# Designing a minibinder for a putative restriction endonuclease

The target is a bacterial putative restriction endonuclease domain-containing protein, or possibly one domain of it.

Target sequence: MKWADVIADKSLRNLPYKIELDRYGNILMSPAGNRRGRLQVRIASLLERSLGNEAISECSIDTPEGVKVADAAWCSPEFLHRHGYETPYPSAPEICVEIRSPSHSEEETRFKVGLYFEQGAKEVWIVLETGSVRFCGPEGERSESIFRVDPRPELRHGRQER

Starting binder: MLKDYKLTIEQKKIENDNGVKAELKLKIELENGEEYRQKLTLLDADPSAEELEKIARKIAKAIFKLLEKEFEK

All structures and changes in binding described here are computed predictions, not measurements.

## The binder's third strand and facing helix

Step 1. What do L43Y, I55V and I63T do to the starting binder, the first parent? Binder L43 makes a backbone hydrogen bond with target M29; on the helix, I55 touches target Y17 and M29, and I63 grazes target M1.

Result: They are predicted to impair binding. Y43 reaches target L28, S103 and H104 and hydrogen-bonds to E108, but V55 loses target Y17. Thinner helix packing may outweigh the gains.

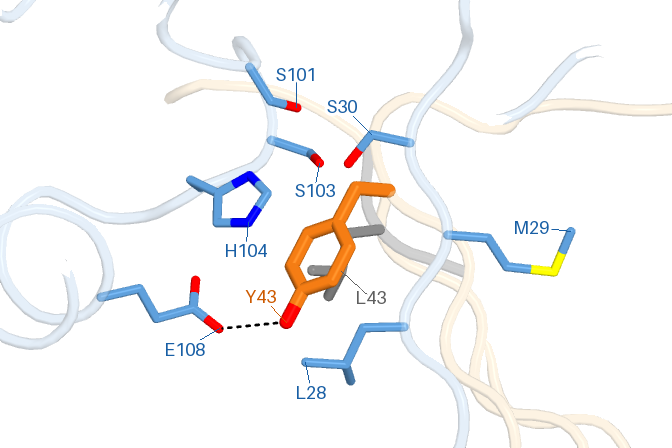
Binder L43Y near target L28, H104 and E108, with the old side chain gray, the new orange and target residues blue. Throughout, dashed lines are the polar contacts of just the one model drawn; the text follows the consensus of the predictions, so the two can differ.

Step 2. Binder L42 rests against target Y17 and M29, and binder I59 against target L12 and I27. How do L42M and I59R fare?

Result: The pair is predicted to impair binding. M42 keeps both partners, while R59 gives up target I27 and gains a salt bridge to D9 and a hydrogen bond to S11. A charge probably suits this hydrophobic patch poorly.

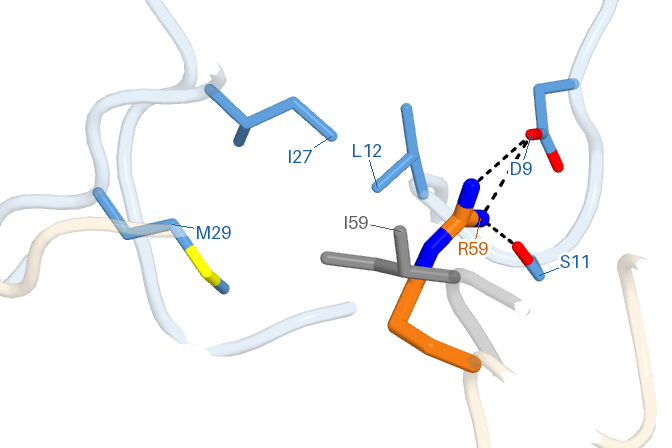
Binder I59R with target D9, S11, L12 and I27.

Step 3. What follows from N18T, I55H and I59L? Binder N18 skims target S103 and S105, while the two isoleucines cover target Y17, M29, L12 and I27.

Result: Impaired binding is predicted. H55 hydrogen-bonds to target Y17 but leaves M29, and L59 hardly reaches target I27. Shape seems to matter at 59, as well as hydrophobicity.

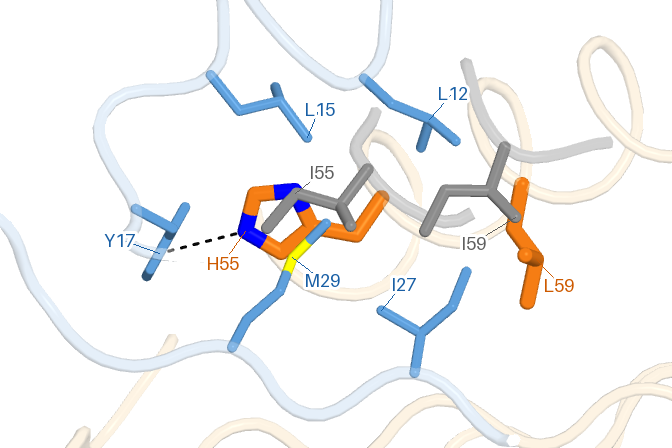
Binder I55H and I59L with target L12, Y17, I27 and M29.

Step 4. Binder Q38 hydrogen-bonds to the target's G25 backbone and touches I27; binder I63 and L66 lie by target M1 and D5, respectively. What about Q38Y, I63L and L66F?

Result: This set is predicted to impair binding. Y38 turns to target D9, S11 and L12, F66 moves to target K10, and binder I59 loses both partners. The larger rings may displace the helix.

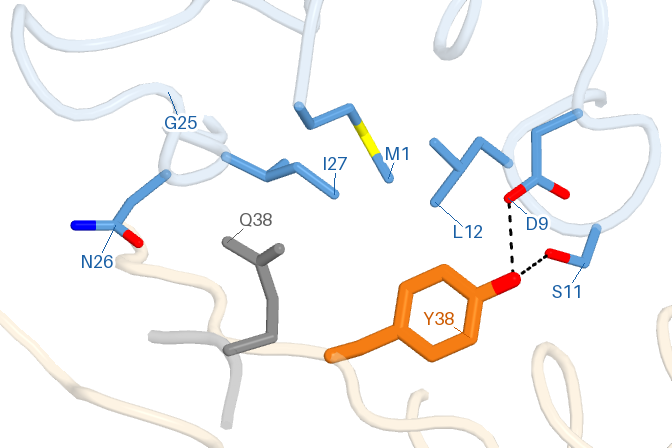
Binder Q38Y with target D9, S11, L12 and G25.

## The strand's end, its loop and the helix

Step 5. How do K39R and L43D affect the strand? Binder K39 touches target N26 and pairs with the I27 backbone, as binder L43 does with target M29.

Result: Binding is predicted to be impaired. The backbone pairing survives and R39 keeps its contacts, but D43 sits close to target E108, suggesting repulsion between the negative charges.

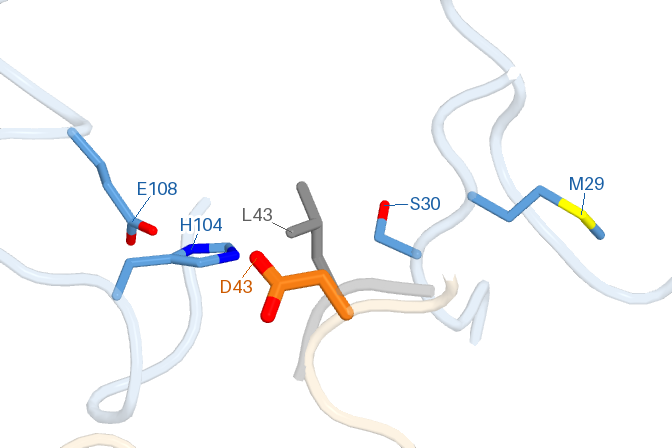
Binder L43D with target M29, H104 and E108.

Step 6. Binder L40 touches target I27, binder D44 hydrogen-bonds to target H104, and binder K58 lies on target L15. What happens with L40W, D44N and K58L?

Result: They are predicted to impair binding severely. W40 spreads over target L12, I27 and M29, N44 loses the hydrogen bond, and L58 keeps its contact. Binder I59 leaves target L12, so tryptophan may be crowding the helix.

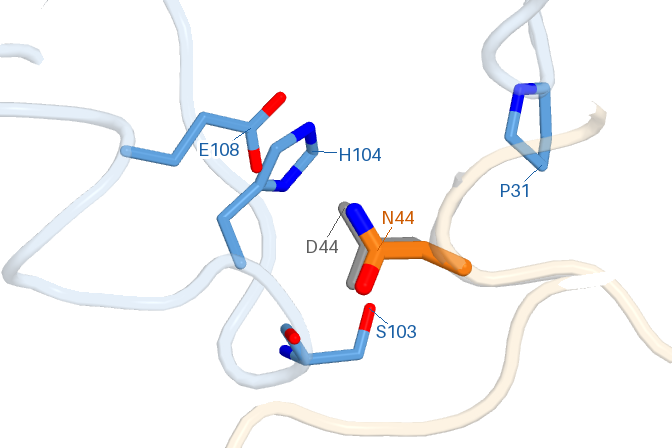
Binder D44N with target S103 and H104.

Step 7. What comes of A45L, I55Y and I59V? Binder A45, in the loop, touches target P31, while I55 and I59 span target Y17, M29, L12 and I27.

Result: A large impairment of binding is predicted. L45 adds target Y17, M29 and S30, Y55 trades target M29 for L15 and P16, and V59 keeps both partners. Binder L42 loses target Y17, so the added bulk perhaps disrupts existing packing.

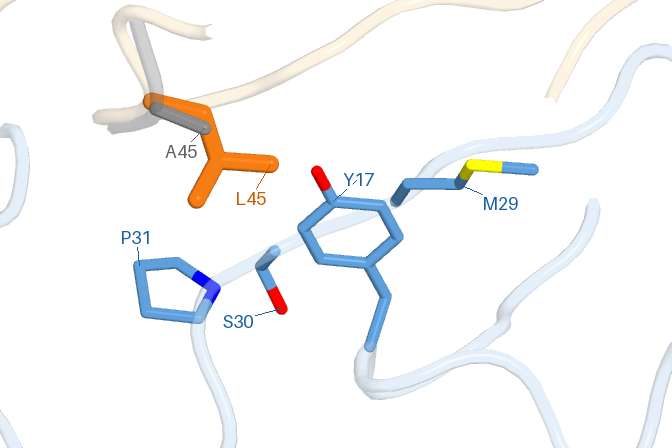
Binder A45L with target Y17, M29, S30 and P31.

Step 8. On the binder helix, I55 meets target Y17 and M29, K58 meets target L15, and I59 meets target L12 and I27. How do I55H, K58Q and I59A compare?

Result: The substitutions are predicted to impair binding. H55 again hydrogen-bonds to target Y17 and loses M29, Q58 retains its contact, and A59 scarcely reaches the target. Lost hydrophobic coverage is a likely cause.

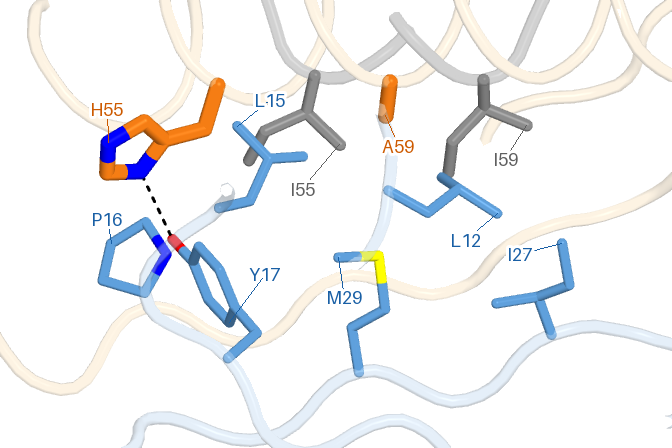
Binder I55H and I59A with target L12, Y17, I27 and M29.

Step 9. Binder L43 pairs with the target's M29 backbone, binder D44 hydrogen-bonds to target H104, and binder L66 touches target D5. What do L43F, D44H and L66K bring?

Result: They are predicted to improve binding, and this design becomes the parent. F43 covers target L28, H44 hydrogen-bonds to target E108 while touching H104, and K66 forms a salt bridge with target D5, although binder K65 loses its bridge to target D9. Better packing and a better match to the acidic residues may both contribute.

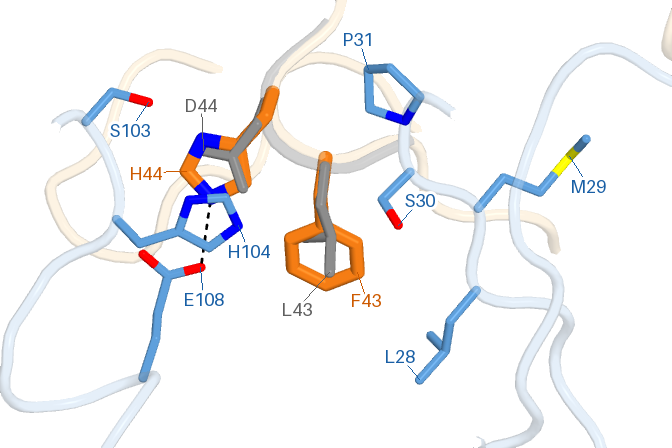
Binder D44H and L43F with target L28, H104 and E108.

Step 10. What is the effect of K39N, T41I and H44D? Binder K39 touches target N26, binder T41 pairs with the backbone of target I27 and M29, and binder H44 contacts target H104 and E108.

Result: Predicted binding is about unchanged, so the parent stays. N39 keeps its contacts, I41 gains target L28, and D44 hydrogen-bonds to target H104 instead of E108. A gain and a loss may cancel.

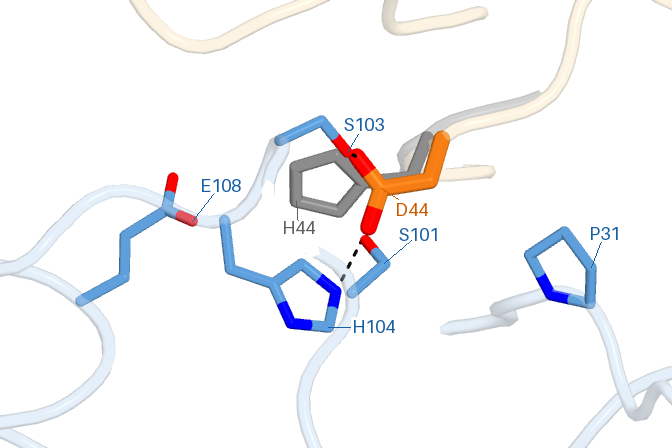
Binder H44D with target H104 and E108.

Step 11. Binder F43 lies against target L28, and binder K66 forms a salt bridge with target D5. How does the parent respond to F43M and K66A?

Result: Little change in binding is predicted, and the parent is kept. Both interactions disappear, though A66 still touches target D5. Either they matter little, or new contacts compensate: binder Y36 with the target's M1 backbone, and binder L42 with target M29.

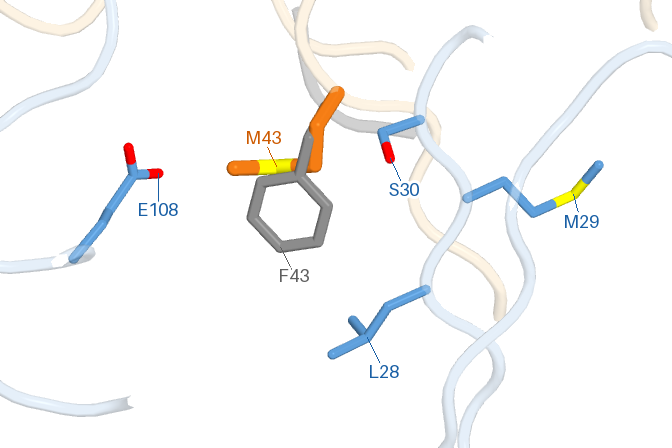
Binder F43M with target L28 and M29.

## Where strand and helix meet the target

Step 12. Binder Q38 now hydrogen-bonds to the backbone of target M1 and G25 and touches I27, while binder I63 rests on target M1. What do Q38K and I63T do?

Result: The pair is predicted to impair binding greatly. K38 exchanges those contacts for a salt bridge to target D9, and T63 has no lasting target contact. Binder I55, I59 and A62 also lose packing, suggesting that the helix sits less snugly.

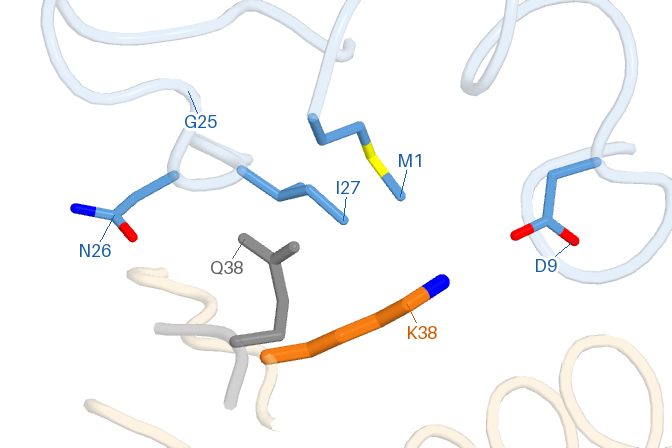
Binder Q38K with target M1, D9, G25 and I27.

Step 13. What about L40V and T41I? Both binder positions meet target I27 and M29, L40 through packing and T41 through backbone hydrogen bonds.

Result: Improved binding is predicted, and both substitutions pass into the parent. The existing contacts hold, and I41 adds target L28. That packing and valine's preference for strands may both help, though this step cannot separate them.

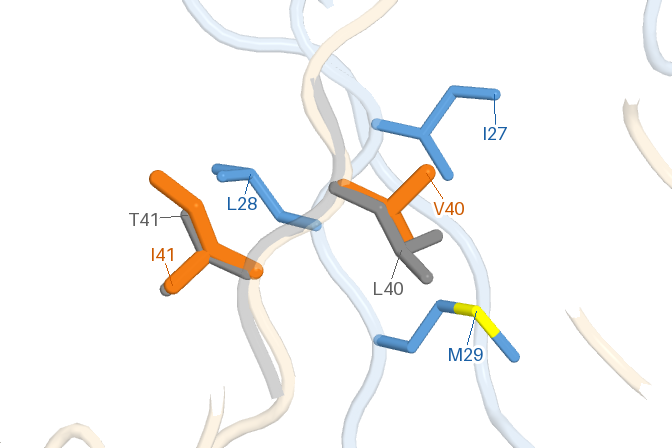
Binder T41I and L40V with target I27, L28 and M29.

Step 14. Binder H44 contacts target H104 and E108, binder K58 touches target L15, and binder I59 covers target L12 and I27. Where do H44G, K58W and I59V lead?

Result: They are predicted to impair binding sharply. G44 loses both partners, W58 reaches no new target residue, and V59 keeps only target I27. Loop and helix probably loosen together.

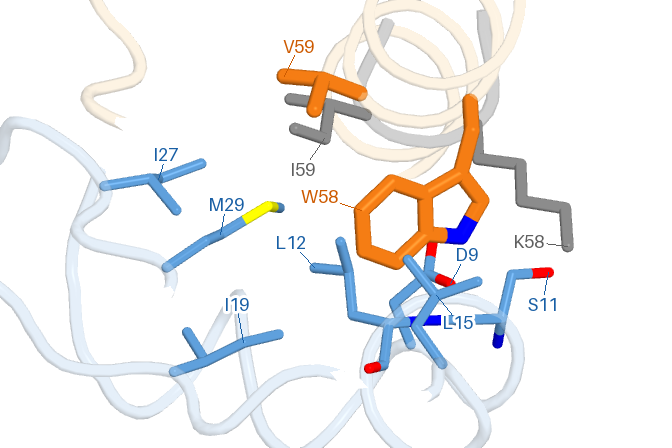
Binder K58W and I59V with target L12, L15 and I27.

Step 15. How do K39N and I63A fare, given that binder K39 touches target N26 and binder I63 touches target M1?

Result: This combination is predicted to impair binding. N39 preserves the strand contacts, but A63 falls away from the target and binder I59 loses target I27. The shorter side chain at 63 seems the likelier cause.

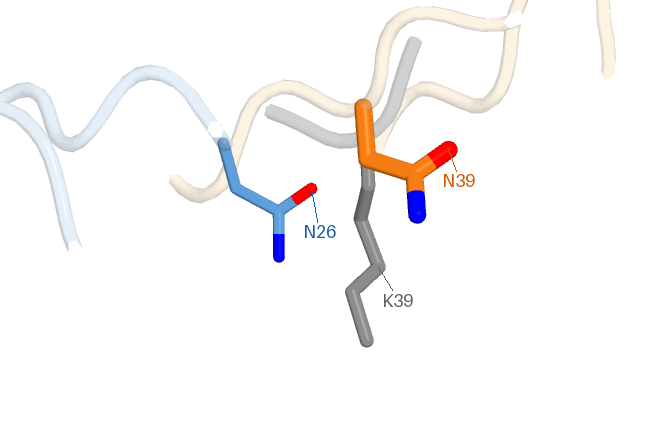
Binder K39N with target N26.

Step 16. What if K39N comes with I59A instead? In the parent, K39 lies against target N26, and I59 against target L12 and I27.

Result: Impaired binding is predicted. N39 again keeps its contacts, whereas A59 only brushes target L12. Since K39N also appears in the neutral step 10, the lost isoleucine is the more plausible explanation.

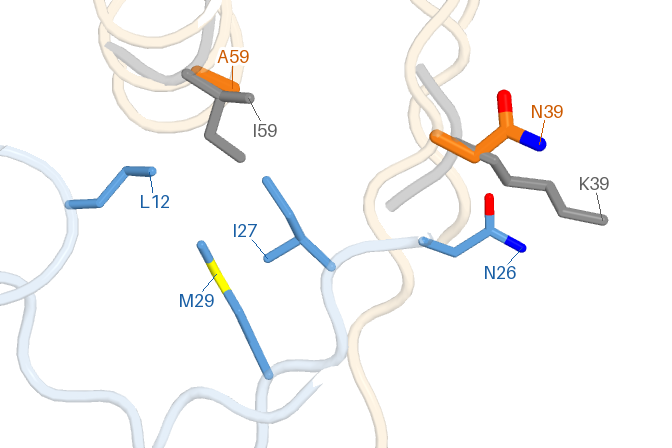
Binder K39N and I59A with target L12, N26 and I27.

## What the target wants

The best design comes from step 13. It carries L40V, T41I, L43F, D44H and L66K, and is predicted to bind better than the start, with a confidently modelled interface.

Final binder: MLKDYKLTIEQKKIENDNGVKAELKLKIELENGEEYRQKVILFHADPSAEELEKIARKIAKAIFKKLEKEFEK

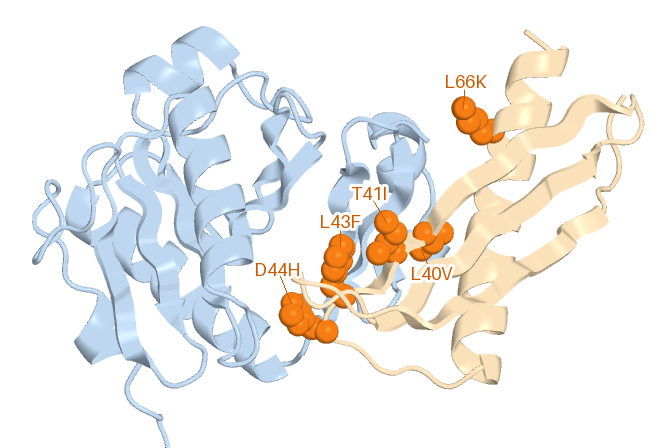
The final complex, with the target pale blue, the binder pale orange and the substituted side chains as orange spheres.

The predictions favor a binder strand that pairs with the backbone of target I27 and M29 through positions 39, 41 and 43. Binder V40, I41, L42 and F43 add hydrophobic cover over target Y17 and I27 to M29, though methionine appears tolerable at 43. At either end, binder Q38 hydrogen-bonds to the target backbone and binder H44 to target E108.

On the helix, they favor isoleucine at 55, 59 and 63, against target Y17, M29, L12, I27 and M1. Every step replacing one of these is predicted to impair binding, although none changes that residue alone. Binder K65 and K66 complement target D9 and D5, but neither salt bridge looks essential.

The combined substitutions argue against an acid at binder position 43, large side chains at 40 or 45, tyrosine or lysine at 38, and trading the helix's hydrophobic packing for polar contacts.